Q: The target is the bacterial addiction module toxin RelE: MTLWVVNITKTAAKELEKLPKEIREISAQLRIDLKSEGPIPKGWIVKMLKGEQNMYSVRLKREYRLIYQVQQPNIIIIRIAHRKDVYRNVY

The starting nanobody, numbered sequentially, is: QVQLVETGGGLVQPGGSLRLSCTASGFTFSMRFMTWYRQAPGKQRELVAVIANNGDRTNYTDSVRGRFTISRDNTKNMVYLQMNSLKPEDTAVYYCNVNGSNSWGQGTQVTVSS

The two are predicted to dock like this:
Amino acid sequence: MTLWVVNITKTAAKELEKLPKEIREISAQLRIDLKSEGPIPKGWIVKMLKGEQNMYSVRLKREYRLIYQVQQPNIIIIRIAHRKDVYRNVY
Amino acid sequence: QVQLVETGGGLVQPGGSLRLSCTASGFTFSMRFMTWYRQAPGKQRELVAVIANNGDRTNYTDSVRGRFTISRDNTKNMVYLQMNSLKPEDTAVYYCNVNGSNSWGQGTQVTVSS
Repeated sequence: MTLWVVNITKTAAKELEKLPKEIREISAQLRIDLKSEGPIPKGWIVKMLKGEQNMYSVRLKREYRLIYQVQQPNIIIIRIAHRKDVYRNVY
Repeated sequence: QVQLVETGGGLVQPGGSLRLSCTASGFTFSMRFMTWYRQAPGKQRELVAVIANNGDRTNYTDSVRGRFTISRDNTKNMVYLQMNSLKPEDTAVYYCNVNGSNSWGQGTQVTVSS
């Protein structure tokens, strides 16, 4: 019965501000879809990350990634960055 | 209070199959995403598979994709993990979980050895 609650960390919000406009717009659509569909939304390339923290990674075009952690009903976006940088300090 | 009971583990040869079951109670099962985790000796628990509340979407960690299938039966409050083409590295205690909560069952041991 619960809608998903999508929040973003201070770190990820700062990262978002630095991204190209196109990537920011794609991430906004992802957040809408996470809110309505949960952590495995249709039409997105979703990878489950290793470890016990229940984290997922979504491909934003070829070079960017968005990482979120899930504890239903909460989805917390913790990183949004170029794929070269996005996994730094996640593990 | 959430209760999770895993069954179906055992000793199996490489290449074999097992089907794990999880019986859940103490929450509205049909409204919750369910997950399987596993924990090998000396390692942290790791996420294996996830299934949406109505069963229409699933996802898997890369090491099991194509070999394991998660499913659920909301009329029986059960979630399952069909494990095919088992490998020694799949040896672990397997746990079901309610979307990453701190409520855990005892788990069921899967041992893949010749």

All structures and changes in binding here are computed, not measured.

What happens with V50I, T58R, N59Q and N99D? The binder's Val50 packs against target Ile40 and Met48, and its Asn59 meets Met48 and hydrogen-bonds to the Val46 backbone. Its Thr58 and Asn99 make only glancing contacts.

A: Predicted affinity decreases. Ile50 adds target Tyr56, Gln59 trades Met48 for Ile40, Arg58 stays peripheral, and Asp99 rests on Val70. A charge beside that hydrophobic valine may be costly, but no mutation is isolated.

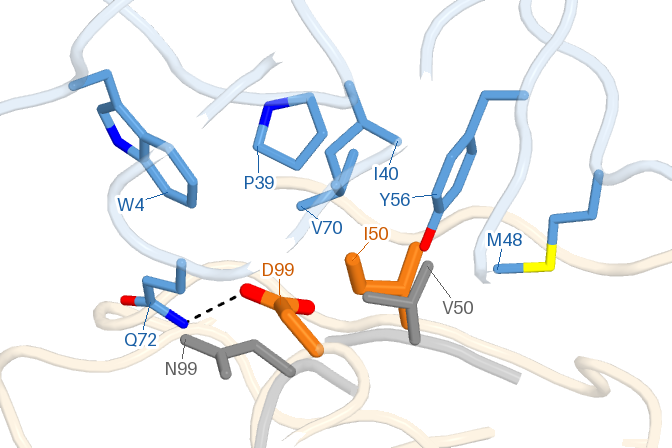
N99D and V50I near target Ile40, Met48, Tyr56 and Val70, with old side chains gray, new ones orange and target residues blue. In every panel, a dashed line is a polar contact in that particular model; the text follows the consensus of the predictions, so the two can differ.

Q: What about M31F and T58V? Met31 in CDR1 lies against target Met1 and hydrogen-bonds through its backbone to Gln72, while Thr58 grazes Ile40.

A: The pair is predicted to diminish binding. Phe31 keeps the backbone bond but loses Met1, perhaps because a rigid ring adapts less easily than methionine. Val58 remains marginal.

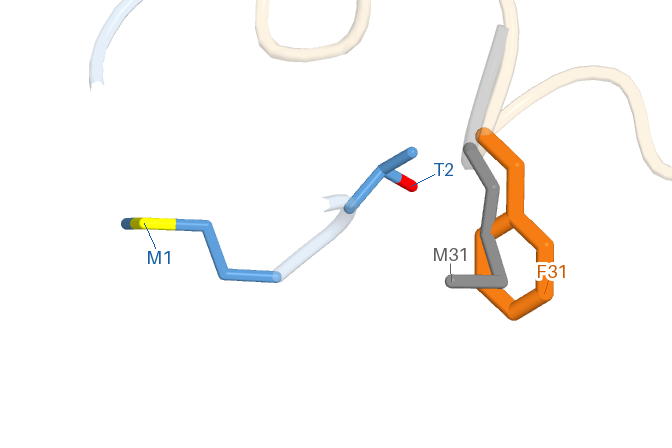
M31F beside target Met1 and Thr2.

Q: How do R32K, F33W, A52R and R57L fare? Arg32 contacts target Gln72, Phe33 sits against Trp4, Pro39 and Ile40, Ala52 brushes Ile40, and Arg57 forms a salt bridge with Glu37.

A: Predicted affinity decreases sharply, and no reliable binding arrangement emerges. Leucine cannot make the salt bridge, and Arg52 might crowd the interface, though both explanations are tentative.

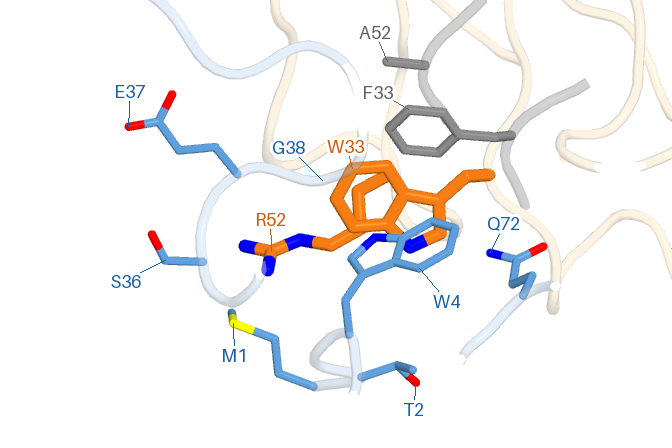
F33W and A52R with target Trp4, Glu37 and Gln72.

Q: And N59K with G100A? Asn59 in CDR2 contacts target Val46 and Met48, and Gly100 in CDR3 just reaches target Asn54.

A: This variant is predicted to diminish binding. Lys59 retains both partners and Ala100 meets target Gln71. Binder Asp56 gains a salt bridge with Lys42, but Met31 loses its bond to Gln72. Lysine's charge may be a poor match for the hydrophobic Val46 and Met48.

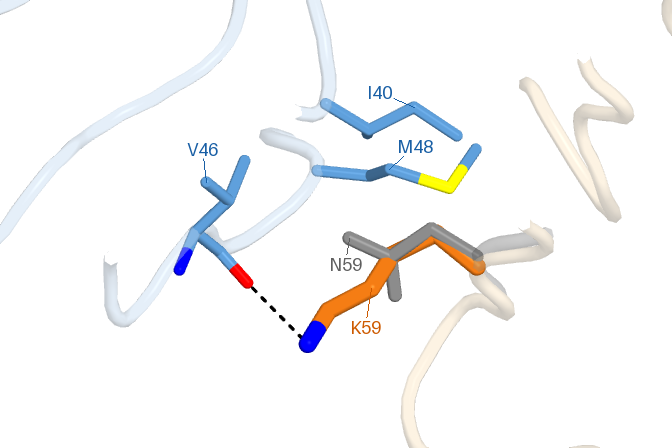
N59K near target Ile40, Val46 and Met48.

Q: What comes of T58V and N99K? Thr58 skims target Ile40, and Asn99 lies loosely by Asn54, Val70, Gln71 and Gln72.

A: There is a large decrease in predicted affinity, with no dependable model of the complex. An earlier variant with T58V kept its pose, so suspicion falls on placing a long, charged lysine near target Val70.

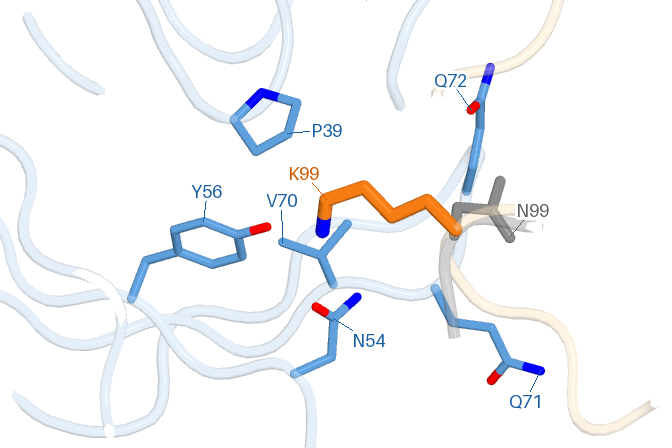
N99K near target Tyr56, Val70 and Gln72, with the variant laid onto the earlier design's pose.

Q: What do N59L and N99I do? They replace the asparagine bonded to the target's Val46 backbone and the one loosely adjoining Val70.

A: They are predicted to boost binding, and this variant becomes the running best. Leu59 gives up the hydrogen bond but nestles among target Ile40, Val46, Met48 and Tyr56, while Ile99 contacts Val70 and Gln72. Binder Val50 also reaches Tyr56. Burying hydrophobic surface plausibly outweighs the loss of that bond and of Arg57's salt bridge.

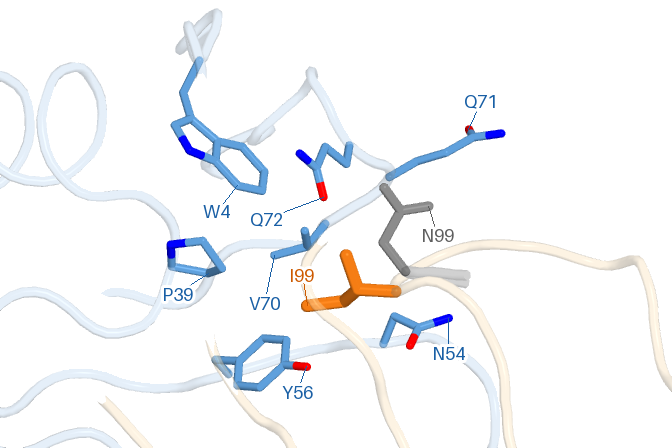
N99I with target Asn54, Val70 and Gln72.

Q: On that design, what about R32Y and L59W? Arg32 hydrogen-bonds to target Gln72, and Leu59 covers the patch of Ile40, Val46, Met48 and Tyr56.

A: Predicted affinity decreases steeply. Tyr32 touches Gln72 without hydrogen bonds. Trp59 bonds to the Val46 backbone but packs only against Ile40, suggesting that its ring is too bulky for the patch. New contacts elsewhere, including Arg57's restored salt bridge, do not compensate.

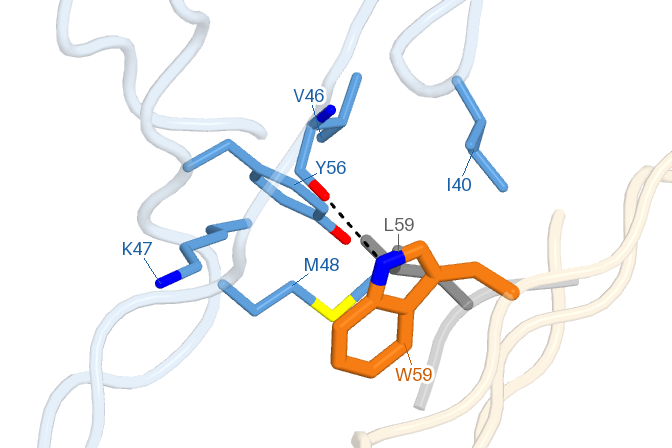
L59W beside target Ile40, Val46, Met48 and Tyr56.

Q: What follows from M31N, A52S, N54S and V98H? The backbone of Met31 bonds to target Thr2 and Gln72, while the binder's Ala52, Asn54 and Val98 have no consistent target partners.

A: Predicted affinity increases, and all four carry forward into the running best. Asn31 keeps only the Gln72 bond, and the others still lack steady contacts, so the mutated residues offer no direct explanation. The binder may settle differently: its Leu47 gains a backbone bond with target Gly51 and contact with Asn54, and its Val50 meets Met48.

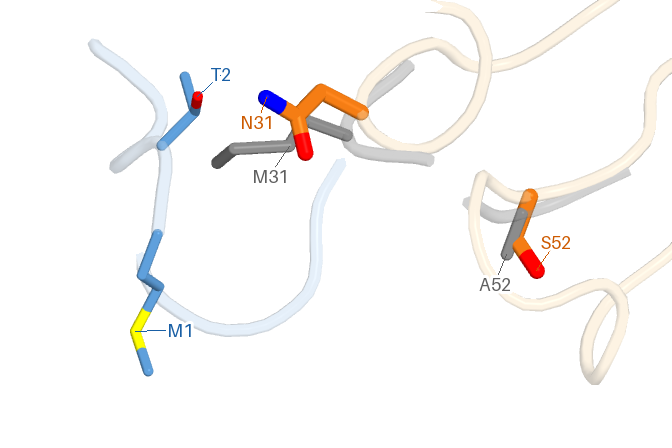
M31N and A52S near target Met1 and Thr2.

Q: How about T35K and L59V? Thr35 barely reaches target Asn54, and Leu59 rests on Val46, Met48 and Tyr56.

A: Together they are predicted to diminish binding greatly. Val59 contacts Ile40 and Met48 but seems too short for Val46 and Tyr56. Lys35 gains nothing and may disturb its neighbors, since binder Tyr37 and Leu47 both lose target Asn54.

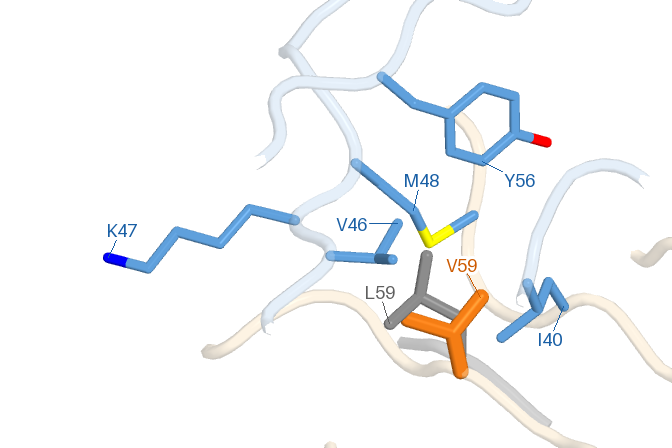
L59V with target Ile40, Val46, Met48 and Tyr56.

Q: And R32K with G100W? Arg32 leans on target Gln72, while Gly100 lightly touches Asn54, Val70 and Gln71.

A: Predicted affinity decreases. Trp100 lies against target Asn54 and Gln71, but Lys32 hardly reaches Gln72. Covering polar residues with a ring may not repay the lost arginine contact.

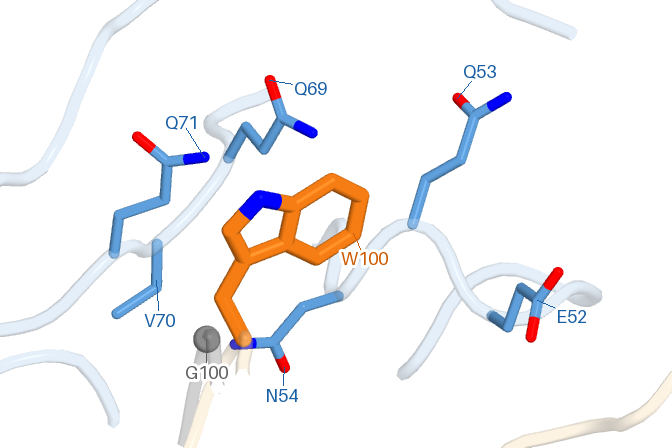
G100W near target Asn54, Val70 and Gln71.

Q: What about F33W and I99N? Phe33 packs against target Trp4, Pro39 and Ile40, and Ile99 against Val70 and Gln72.

A: The combination is predicted to boost binding and becomes the running best. Trp33 keeps the same partners, probably covering them more fully. Asn99 contacts target Asn54 and Val70 and hydrogen-bonds to the Gln72 backbone, which isoleucine's side chain cannot do. Either could supply the gain. Evidently F33W is tolerable here, despite appearing in an earlier variant with no reliable pose.

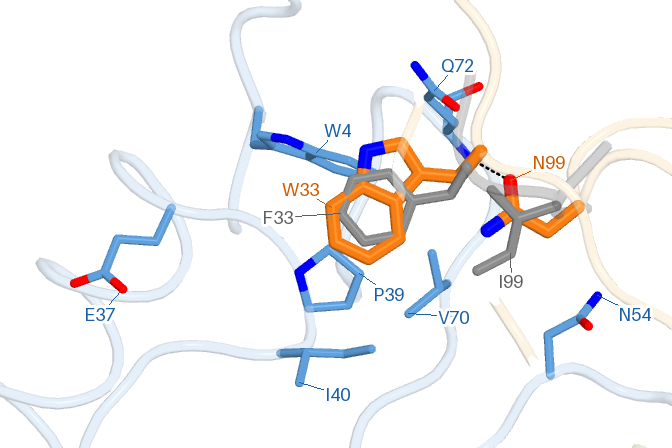
F33W and I99N with target Trp4, Pro39, Ile40, Val70 and Gln72.

Q: What happens with W33F and L59N? Trp33 sits on target Trp4, Pro39 and Ile40, and Leu59 on Ile40, Val46, Met48 and Tyr56.

A: A large decrease in predicted affinity follows. Phe33 keeps its partners, whereas Asn59 bonds to the Val46 backbone but loses Met48 and Tyr56. Binder Asp62 also loses its salt bridge with Lys47. This suggests that a hydrogen bond cannot replace leucine's packing, though the smaller ring may contribute.

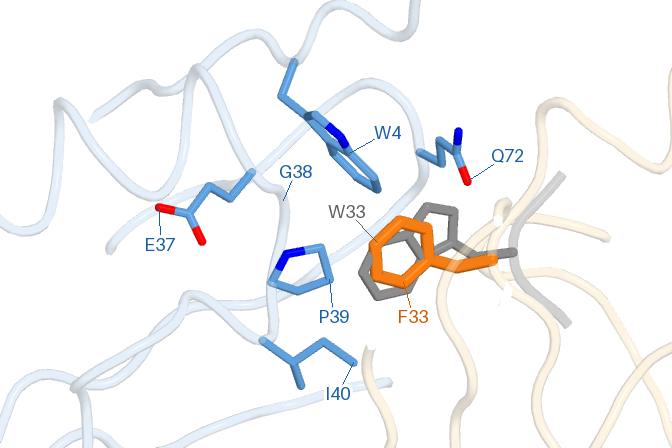
W33F beside target Trp4, Pro39 and Ile40.

Q: How do N31M, V50W, T58Y and N99H compare? Asn31 and Asn99 both hydrogen-bond to target Gln72, Val50 touches Met48, and Thr58 grazes Ile40.

A: They are predicted to diminish binding. Met31 and Tyr58 change little. Trp50 reaches target Pro39, Ile40, Tyr56 and Val70, and His99 bonds to Asn54 and Tyr56 instead of Gln72. Yet binder Tyr37 and Leu47 lose their packing against Glu52, and Leu59 loses Ile40, so the added bulk may displace existing contacts.

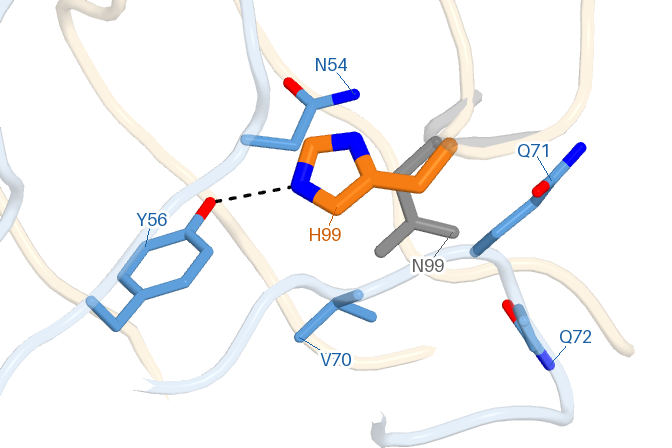
N99H with target Asn54, Tyr56, Val70 and Gln72.

Q: What of V50L, N53L, R57E and L59F? Val50 contacts target Met48, Asn53 brushes Thr2, Arg57 pairs with Glu37, and Leu59 covers the hydrophobic patch around Met48.

A: Predicted affinity decreases sharply, with no trustworthy pose. Glu57 could repel target Glu37, and the larger residues at 50 and 59 could crowd each other, but these effects cannot be separated.

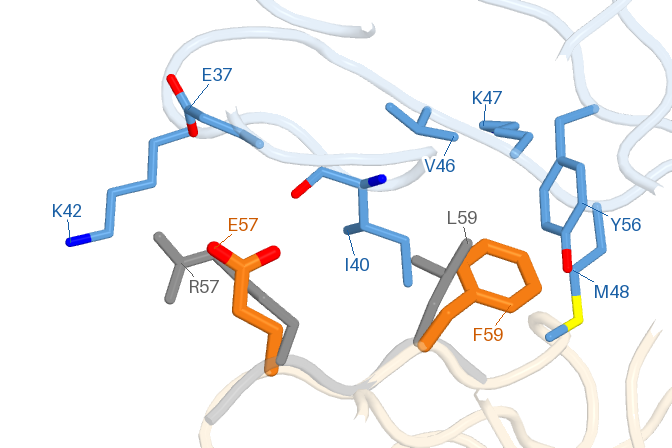
L59F and R57E near target Glu37, Lys42 and Met48, with the variant laid onto the earlier design's pose.

Q: And R57D with N99L? Arg57 bridges to target Glu37 and lies against Lys42, while Asn99 touches Asn54 and Val70 and bonds to the Gln72 backbone.

A: These are predicted to diminish binding substantially, and the nanobody docks differently. Asp57 now meets target Lys10 and Thr11, and Leu99 meets Met55, Gln69 and Ile78. Reversing the charge facing Glu37 while removing the Gln72 bond may destabilize the original arrangement.

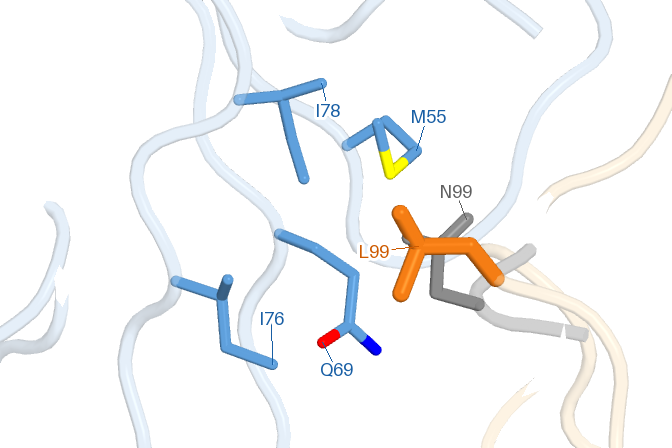
N99L near target Met55, Gln69 and Ile78, with the old binder laid onto the new pose.

Q: What about R32T and N99S? Arg32 and Asn99 both hydrogen-bond to the target's Gln72 backbone.

A: Predicted affinity is essentially unchanged, so the running best stays. Thr32 scarcely touches Gln72, but Ser99 keeps its bond, contacts target Asn54 and Val70, and adds Gln71. Binder Trp33 also gains Gly38. A small polar residue appears sufficient at 99, although gains and losses may cancel.

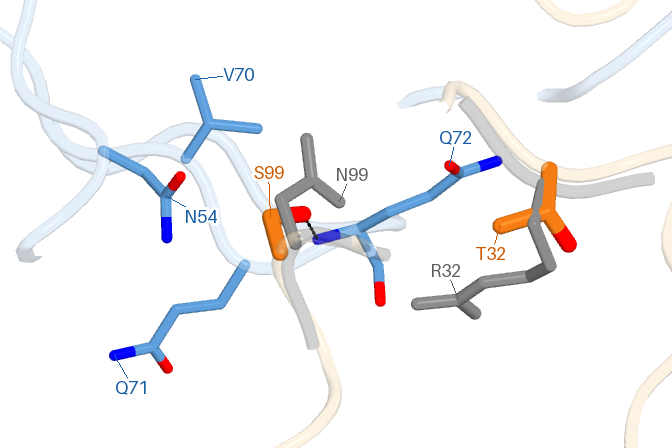
N99S and R32T with target Asn54, Val70, Gln71 and Gln72.

Q: Which design is best overall?

A: The one carrying M31N, F33W, A52S, N54S, N59L and V98H, which has a confidently modelled interface and much higher predicted affinity than the start: QVQLVETGGGLVQPGGSLRLSCTASGFTFSNRWMTWYRQAPGKQRELVAVISNSGDRTLYTDSVRGRFTISRDNTKNMVYLQMNSLKPEDTAVYYCNHNGSNSWGQGTQVTVSS

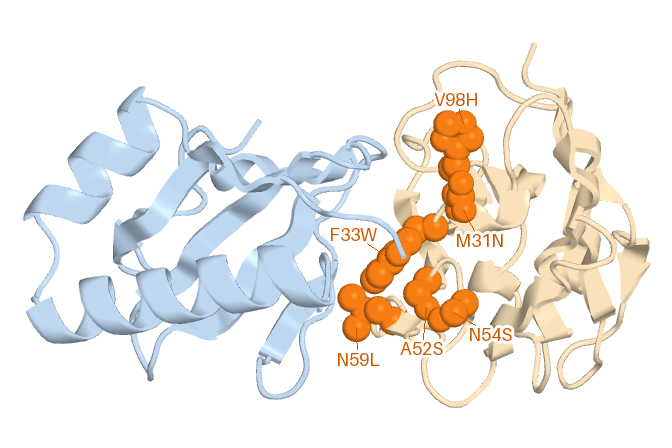
The whole final complex, with the target pale blue, the binder pale orange and side chains that differ from the start as orange spheres.

Q: What does this target want from a binder?

A: The predictions favor leucine at binder position 59 against target Ile40, Val46, Met48 and Tyr56, with a compact valine at 50. They favor an aromatic at 33, tryptophan in the best design, over Trp4, Pro39 and Ile40. Target Gln72 takes hydrogen bonds from the backbone at 31 and 33, from Arg32 and from a small, neutral polar residue at 99.

Around these, the best design pairs binder Arg57 with target Glu37 and Asp62 with Lys47, while framework Tyr37, Arg45 and Leu47 hold the loop containing target Glu52 and Asn54.

Because mutations come in groups, individual preferences remain inferences. The predictions lean against charge at 99, acidic residues at 57, bulk at 50, and shorter, aromatic or polar replacements for Leu59. Added contacts are not favored when established ones are lost in exchange.